Picture a tyrosine at the end of a helix, with a lysine next to it and an arginine close by. It sits at one side of today's binding site, on a ToxN/AbiQ family toxin from a type III toxin-antitoxin system of Erysipelotrichales.

Here is the target: MVQLGNLYFIKQSFFDLVQDSTLPINKPSDKMGEHGRPSFCAIKIDQGNYYWVIPFSHQVDKYQKVYDKNIRKYGRCDTIEFGYVLGEKKAFLLQNMFPVTEEYFKNVYIDKNTNKPIELSDKLKRNLKSKANKLLSFYYRKGIKLMFTDVEGILQKLNVI

And here is the starting design, a helical minibinder of 85 residues: SMAEELKLFKNDLADLIAMVMETAEDISEYADDLDDFKRRFRKLKKKVAASSEKNEPAVQHLTANIASIIAKFQGEIDEAAAANS

In silico complex, binder last:
Amino acid sequence: MVQLGNLYFIKQSFFDLVQDSTLPINKPSDKMGEHGRPSFCAIKIDQGNYYWVIPFSHQVDKYQKVYDKNIRKYGRCDTIEFGYVLGEKKAFLLQNMFPVTEEYFKNVYIDKNTNKPIELSDKLKRNLKSKANKLLSFYYRKGIKLMFTDVEGILQKLNVI
Amino acid sequence: SMAEELKLFKNDLADLIAMVMETAEDISEYADDLDDFKRRFRKLKKKVAASSEKNEPAVQHLTANIASIIAKFQGEIDEAAAANS
Repeated sequence: MVQLGNLYFIKQSFFDLVQDSTLPINKPSDKMGEHGRPSFCAIKIDQGNYYWVIPFSHQVDKYQKVYDKNIRKYGRCDTIEFGYVLGEKKAFLLQNMFPVTEEYFKNVYIDKNTNKPIELSDKLKRNLKSKANKLLSFYYRKGIKLMFTDVEGILQKLNVI
Repeated sequence: SMAEELKLFKNDLADLIAMVMETAEDISEYADDLDDFKRRFRKLKKKVAASSEKNEPAVQHLTANIASIIAKFQGEIDEAAAANS
């Protein structure tokens, strides 16, 4: 049912359950219709049967400044990636990636012109997965949590740890 | 807000760690860089403690997370230094 590489909407009941103030939520200024923001499904964790998803933002100028600062200072940026969704540039926020179980996935994000799931470029999908795997490697192998989300709190509320 | 200041601090720290852990030949050479972050974090913690936001869940979670990152990275640096002695 859930396929890696697709964009999915996440049920409001997930956000109500986890109540993590670091997650992007449906604020009046941030609403995008009744469905909220979609997220990129990047990685499946077989033990516990859950997925890591990466939200994205329209606020490209804001995140470009952060990205450029990190490039100048460290030669890299592991927390933000840019790419196109339906021809519009978006900022994918690895810093806000979060775990979610299959029951909280809503509809796959459909391109209304093709009636098929929105396809990101292969390069963008590869980069998102690579950066997500890097952040998870720091977390699982070294216990170094570089994302903002309360990972252990969320996993506990999902009953997967 | 305190949460935003903590997020900005964490972003800087996260990018240092990612760069060092992936590309550095000897991560113990970055001990001074981490000490600078420790000094900056002490100042930021005092600012949080004086703030009306000190008990906000996001502020507490970010503060604890940053402290954990610093401690674990210090451990990695210490391990590397011991291996070179």

Every structure and outcome I'll describe was computed, and none was measured at the bench.

Our tyrosine is the target's Y74. The binder's first helix ran past it and its neighbors K73 and R76, while the first and third helices both met the target's stretch from K142 to F148. Each mutant was compared with the reference, meaning the best design up to that point.

We begin with E22→L, in the first helix, where the glutamate formed salt bridges with the target's R76 and K134. Computed binding went down sharply. The mutant could not be placed reliably on the target, but a leucine presumably had little to offer two positive side chains.

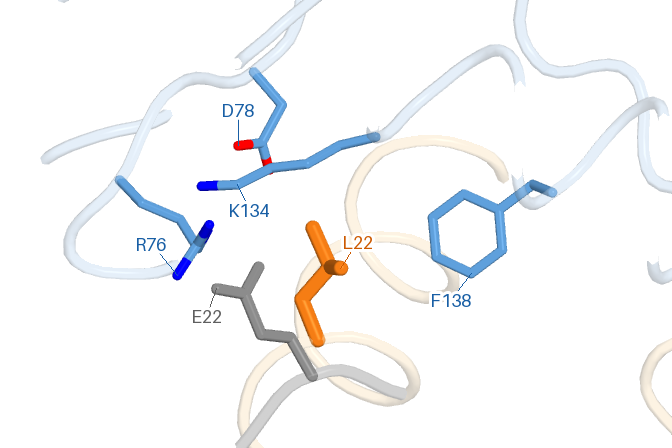
E22→L beside the target's R76, D78, K134 and F138, with the old side chain in gray, the new one in orange and target residues in blue. Here and below, any dashes link polar atoms that lie close in one sampled model; the discussion ignores those that don't recur across predictions.

Next came L16→F + T23→E, on the same helix. The leucine rested on the target's Y74, and the threonine just grazed R76. Computed binding went up a great deal, and this mutant became the reference. The phenylalanine stayed on Y74, the glutamate formed a salt bridge with R76, and the binder's D12 now lay against Y74, though it lost a bridge to the target's K69. Both aromatic packing and charge pairing may have helped; this mutant cannot separate them.

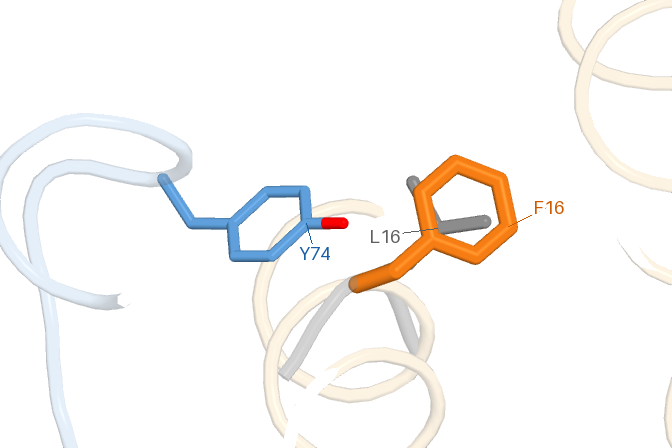
L16→F beside the target's Y74.

On the third helix, H61→F replaced a histidine that hydrogen-bonded to the target's K145 and F148 backbone and touched D150. Computed binding held steady, so the histidine stayed. The phenylalanine lay against the target's T22, T149 and D150, perhaps making up in packing what it gave away in hydrogen bonds.

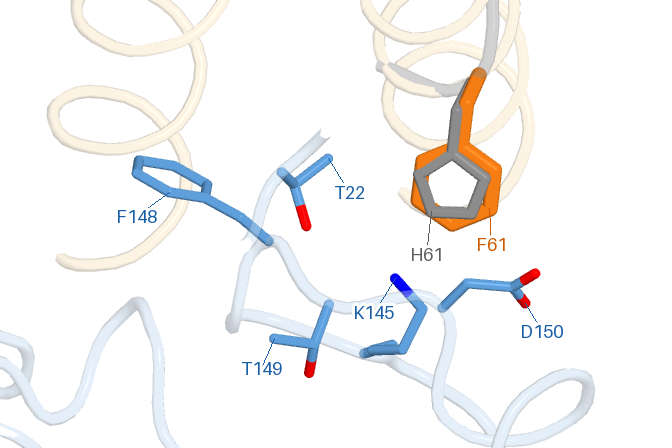
H61→F among the target's T22, K145, F148, T149 and D150.

Farther along, K72→N shortened a side chain that lay across the target's G143 and I144. Down went computed binding, by a wide margin. The asparagine hydrogen-bonded to the G143 backbone, but the packing was gone, and the binder's A58 lost touch with the target's S21. Lysine's long carbon chain probably covered this loop in a way asparagine could not.

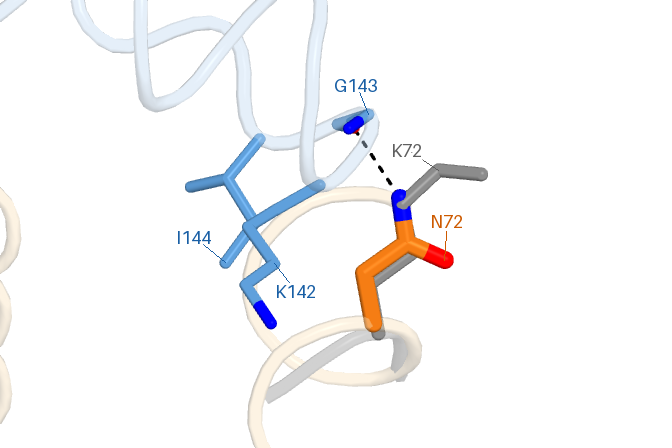
K72→N near the target's K142, G143 and I144.

What about F16→Q + A58→R? The phenylalanine sat on the target's Y74, while the alanine, in the third helix, touched S21 and hydrogen-bonded to it through its own backbone. Computed binding fell steeply, and no convincing complex emerged. Losing the ring could have been responsible, as could putting a bulky arginine where an alanine had fitted.

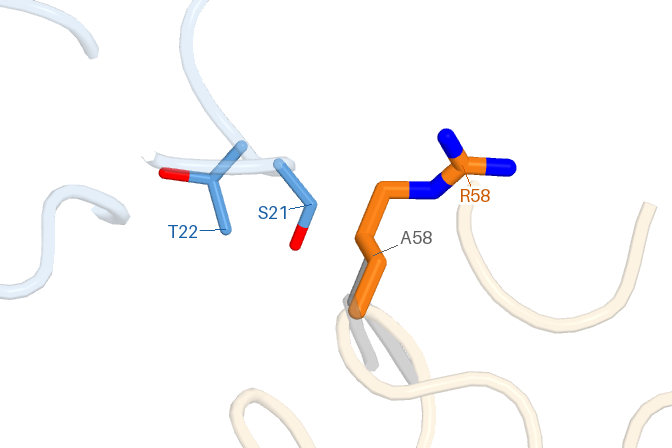
A58→R near the target's S21 and T22, with the mutant laid onto the reference's pose.

A18→Q + L62→W enlarged two side chains: a first-helix alanine against the target's F138 and a third-helix leucine against F148. Computed binding went down. Yet the glutamine now also reached the target's R76, D78 and L146, and the tryptophan added T22 and a hydrogen bond to the F148 backbone. Those contacts don't explain the decline, though crowding is one possibility.

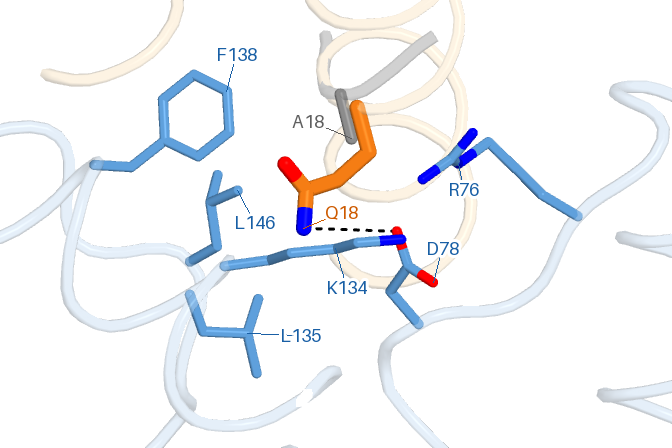
A18→Q amid target residues including R76, D78, F138 and L146.

Both replacements in K7→F + M19→K were on the first helix, where the lysine leaned on the target's F148 and the methionine on Y74 and R76. The result was a large drop in computed binding. Both new residues kept those partners, and K19 even hydrogen-bonded to the Y74 backbone. I suspect its positive charge was unwelcome beside R76, but the new phenylalanine cannot be cleared.

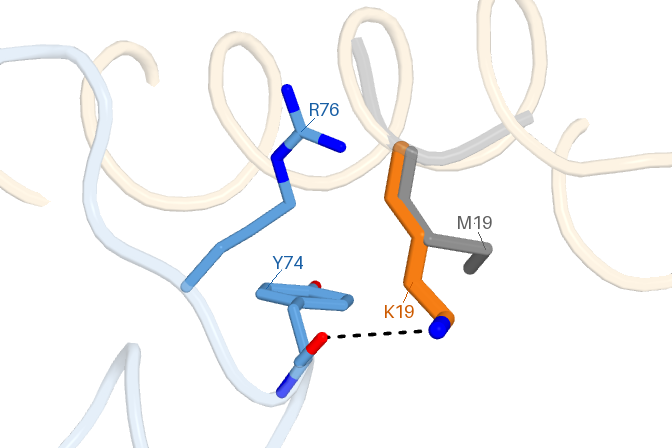
M19→K beside the target's Y74 and R76.

K10→N changed a first-helix lysine that hydrogen-bonded to the target's backbone at K145 and M147 and touched L146 and F148. Computed binding went up, and N10 joined F16 and E23 in the reference. The asparagine bonded to the L146 backbone and still touched F148. Next door, the binder's N11 left the target's V66 and F148 and made side-chain hydrogen bonds to N70 and T79, while the binder's D15 also bonded to T79. Removing the long, charged side chain may have let the helix settle better.

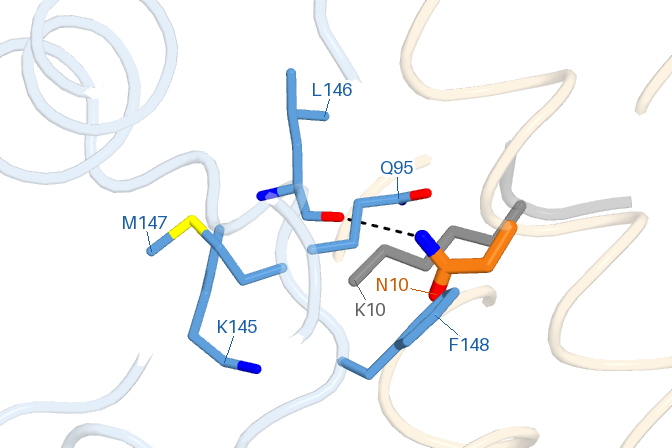
K10→N with the target's Q95 and K145 through F148.

F16→V + E23→D trimmed the ring on the target's Y74 and the acid paired with R76. This sent computed binding down. Valine still touched Y74 and aspartate still bridged to R76, but the binder's N11 lost its hydrogen bonds to N70 and T79, and D12 its bond to Y74. Perhaps shorter side chains kept their partners only by shifting the helix.

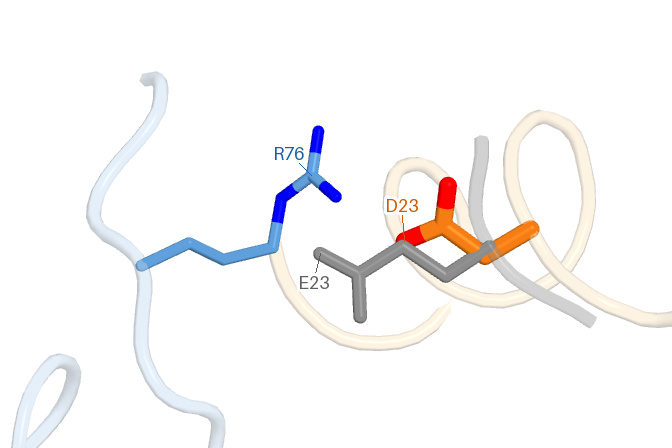
E23→D beside the target's R76.

With N10→L, we return to the asparagine that bonded to the target's L146 backbone and touched F148. Computed binding was essentially unchanged, and the reference kept N10. Leucine held the F148 contact without the hydrogen bond. So the earlier gain probably owed more to removing lysine than to any particular bond from asparagine.

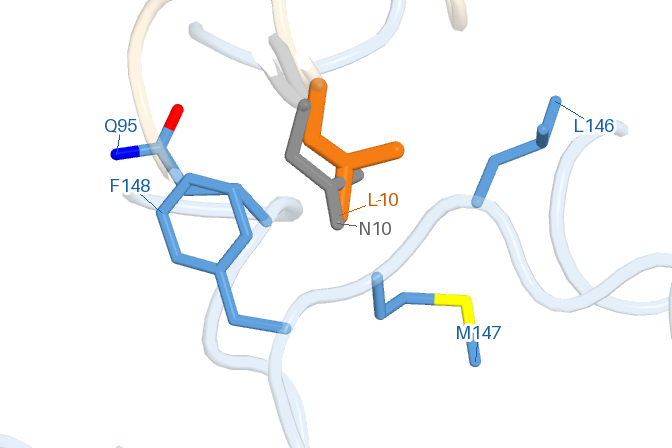
N10→L with the target's Q95, L146, M147 and F148.

D12→Q + E76→Q neutralized two acids. The first-helix aspartate paired with the target's K73 and hydrogen-bonded to Y74; the third-helix glutamate paired with K142. Computed binding went far down. Both salt bridges vanished, leaving Q12 against the target's K69 and Q76 against I144. Lost charge pairing is the likely cause, at either position or both.

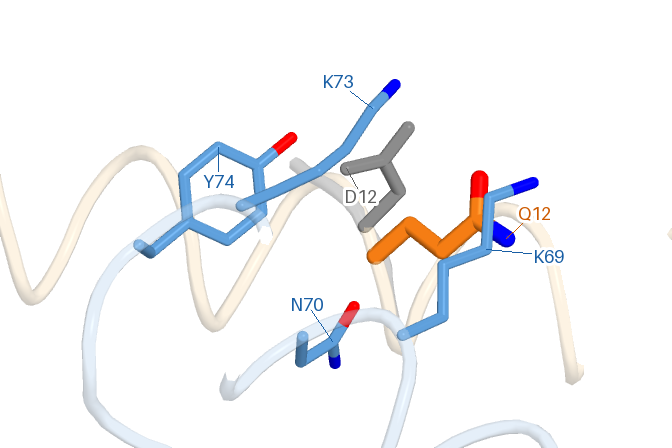
D12→Q among the target's K69, N70, K73 and Y74.

Now take N65→V, in the third helix, where the asparagine hydrogen-bonded to the target's K145 and the backbone of M147. Computed binding dropped heavily. Valine merely rested on K145, and the binder's N10 lost its bond to the L146 backbone. This part of the loop seemed to need a polar partner, and a valine side chain cannot make hydrogen bonds.

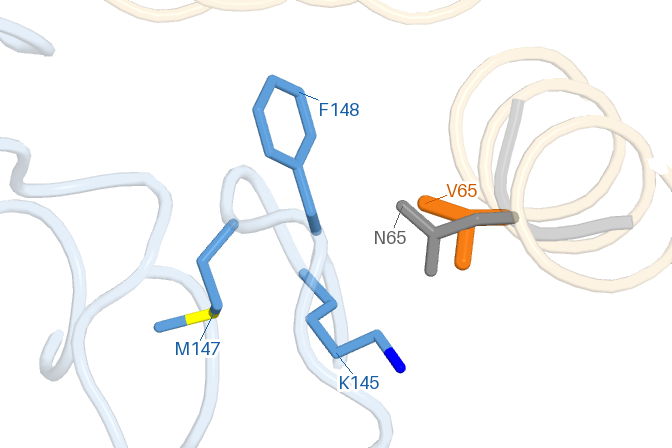
N65→V near the target's K145, M147 and F148.

D12→F put a ring in place of the aspartate that engaged the target's K73 and Y74. Computed binding went down a long way. The ring touched the target's K69, N70 and Y74, but the salt bridge and hydrogen bond were gone, as were the bonds from the binder's N11 and D15 to T79. Here position 12 changed alone, and packing apparently could not substitute for the acid's polar contacts.

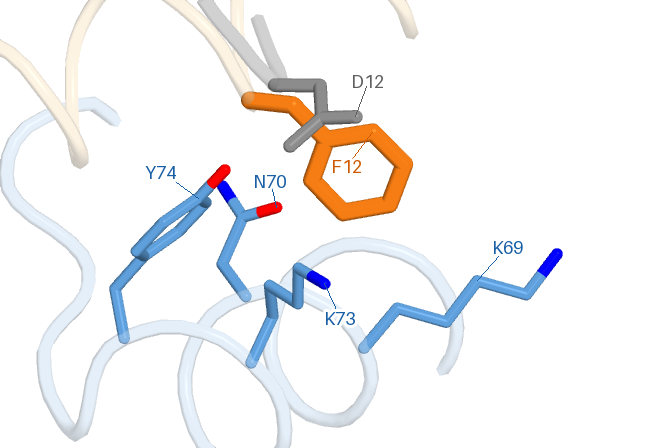
D12→F among the target's K69, N70, K73 and Y74.

F16→D + F37→R exchanged two rings for charges. F16 lay on the target's Y74, which F37, from the second helix, only brushed. Computed binding plunged, and the mutant had no dependable placement. Aspartate may have been a poor match for the tyrosine's ring, or arginine may have disturbed the binder's own packing.

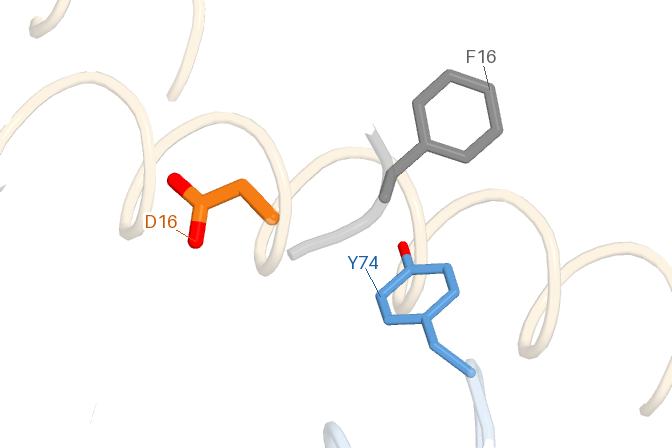
F16→D beside the target's Y74, with the mutant laid onto the reference's pose.

Back on the first helix, E4→A + I17→V altered a glutamate paired with the target's K62 and an isoleucine touching L146. Computed binding stayed about level, and neither replacement was kept. The alanine had no lasting contact, the valine still reached L146, and the binder's E22 regained salt bridges to R76 and K134. The K62 bridge may have been dispensable, or its loss may have been offset.

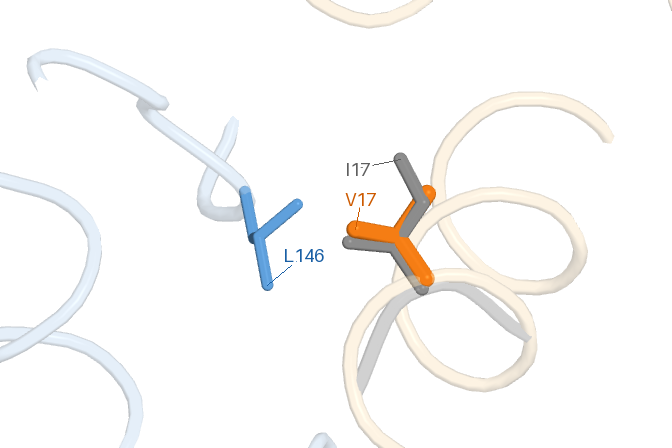
I17→V beside the target's L146.

The best design overall therefore carried K10→N + L16→F + T23→E, with computed binding far above the start and a confidently predicted interface.

Here is its sequence: SMAEELKLFNNDLADFIAMVMEEAEDISEYADDLDDFKRRFRKLKKKVAASSEKNEPAVQHLTANIASIIAKFQGEIDEAAAANS

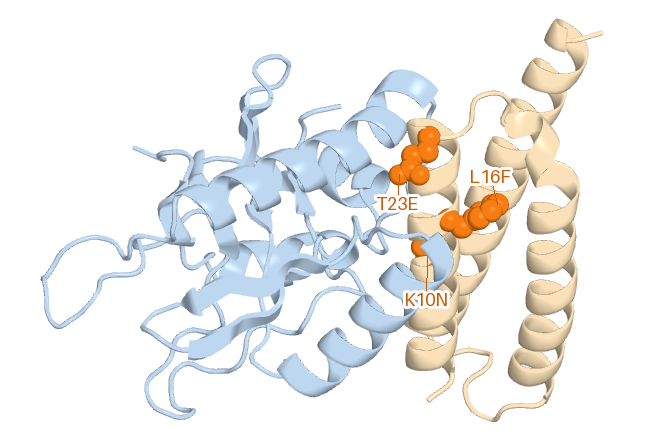
The final complex, with the target in pale blue, the binder in pale orange and the side chains from K10→N + L16→F + T23→E as orange spheres.

So what did this target want from a binder? Along the first helix, the predictions favored acids facing its positive residues: D12 by K73 and Y74, E22 by R76 and K134, and E23 by R76. They also favored an aromatic F16 on Y74, although positions 16 and 23 were never changed alone. Along the third helix, they favored a hydrogen-bonding N65 at the target's K145 and M147, and a long K72 across G143 and I144. Binder position 10 did better uncharged, as asparagine or leucine, than as lysine, while positions 4, 17 and 61 tolerated the replacements tried.

The predictions argued against hydrophobic side chains at binder positions 12, 22 and 65, and against shortening 72. More tentatively, since the evidence came from paired replacements, they favored keeping 18 and 58 small, 19 uncharged and 76 acidic. And they gave no reason to add bulk simply to touch more of the target.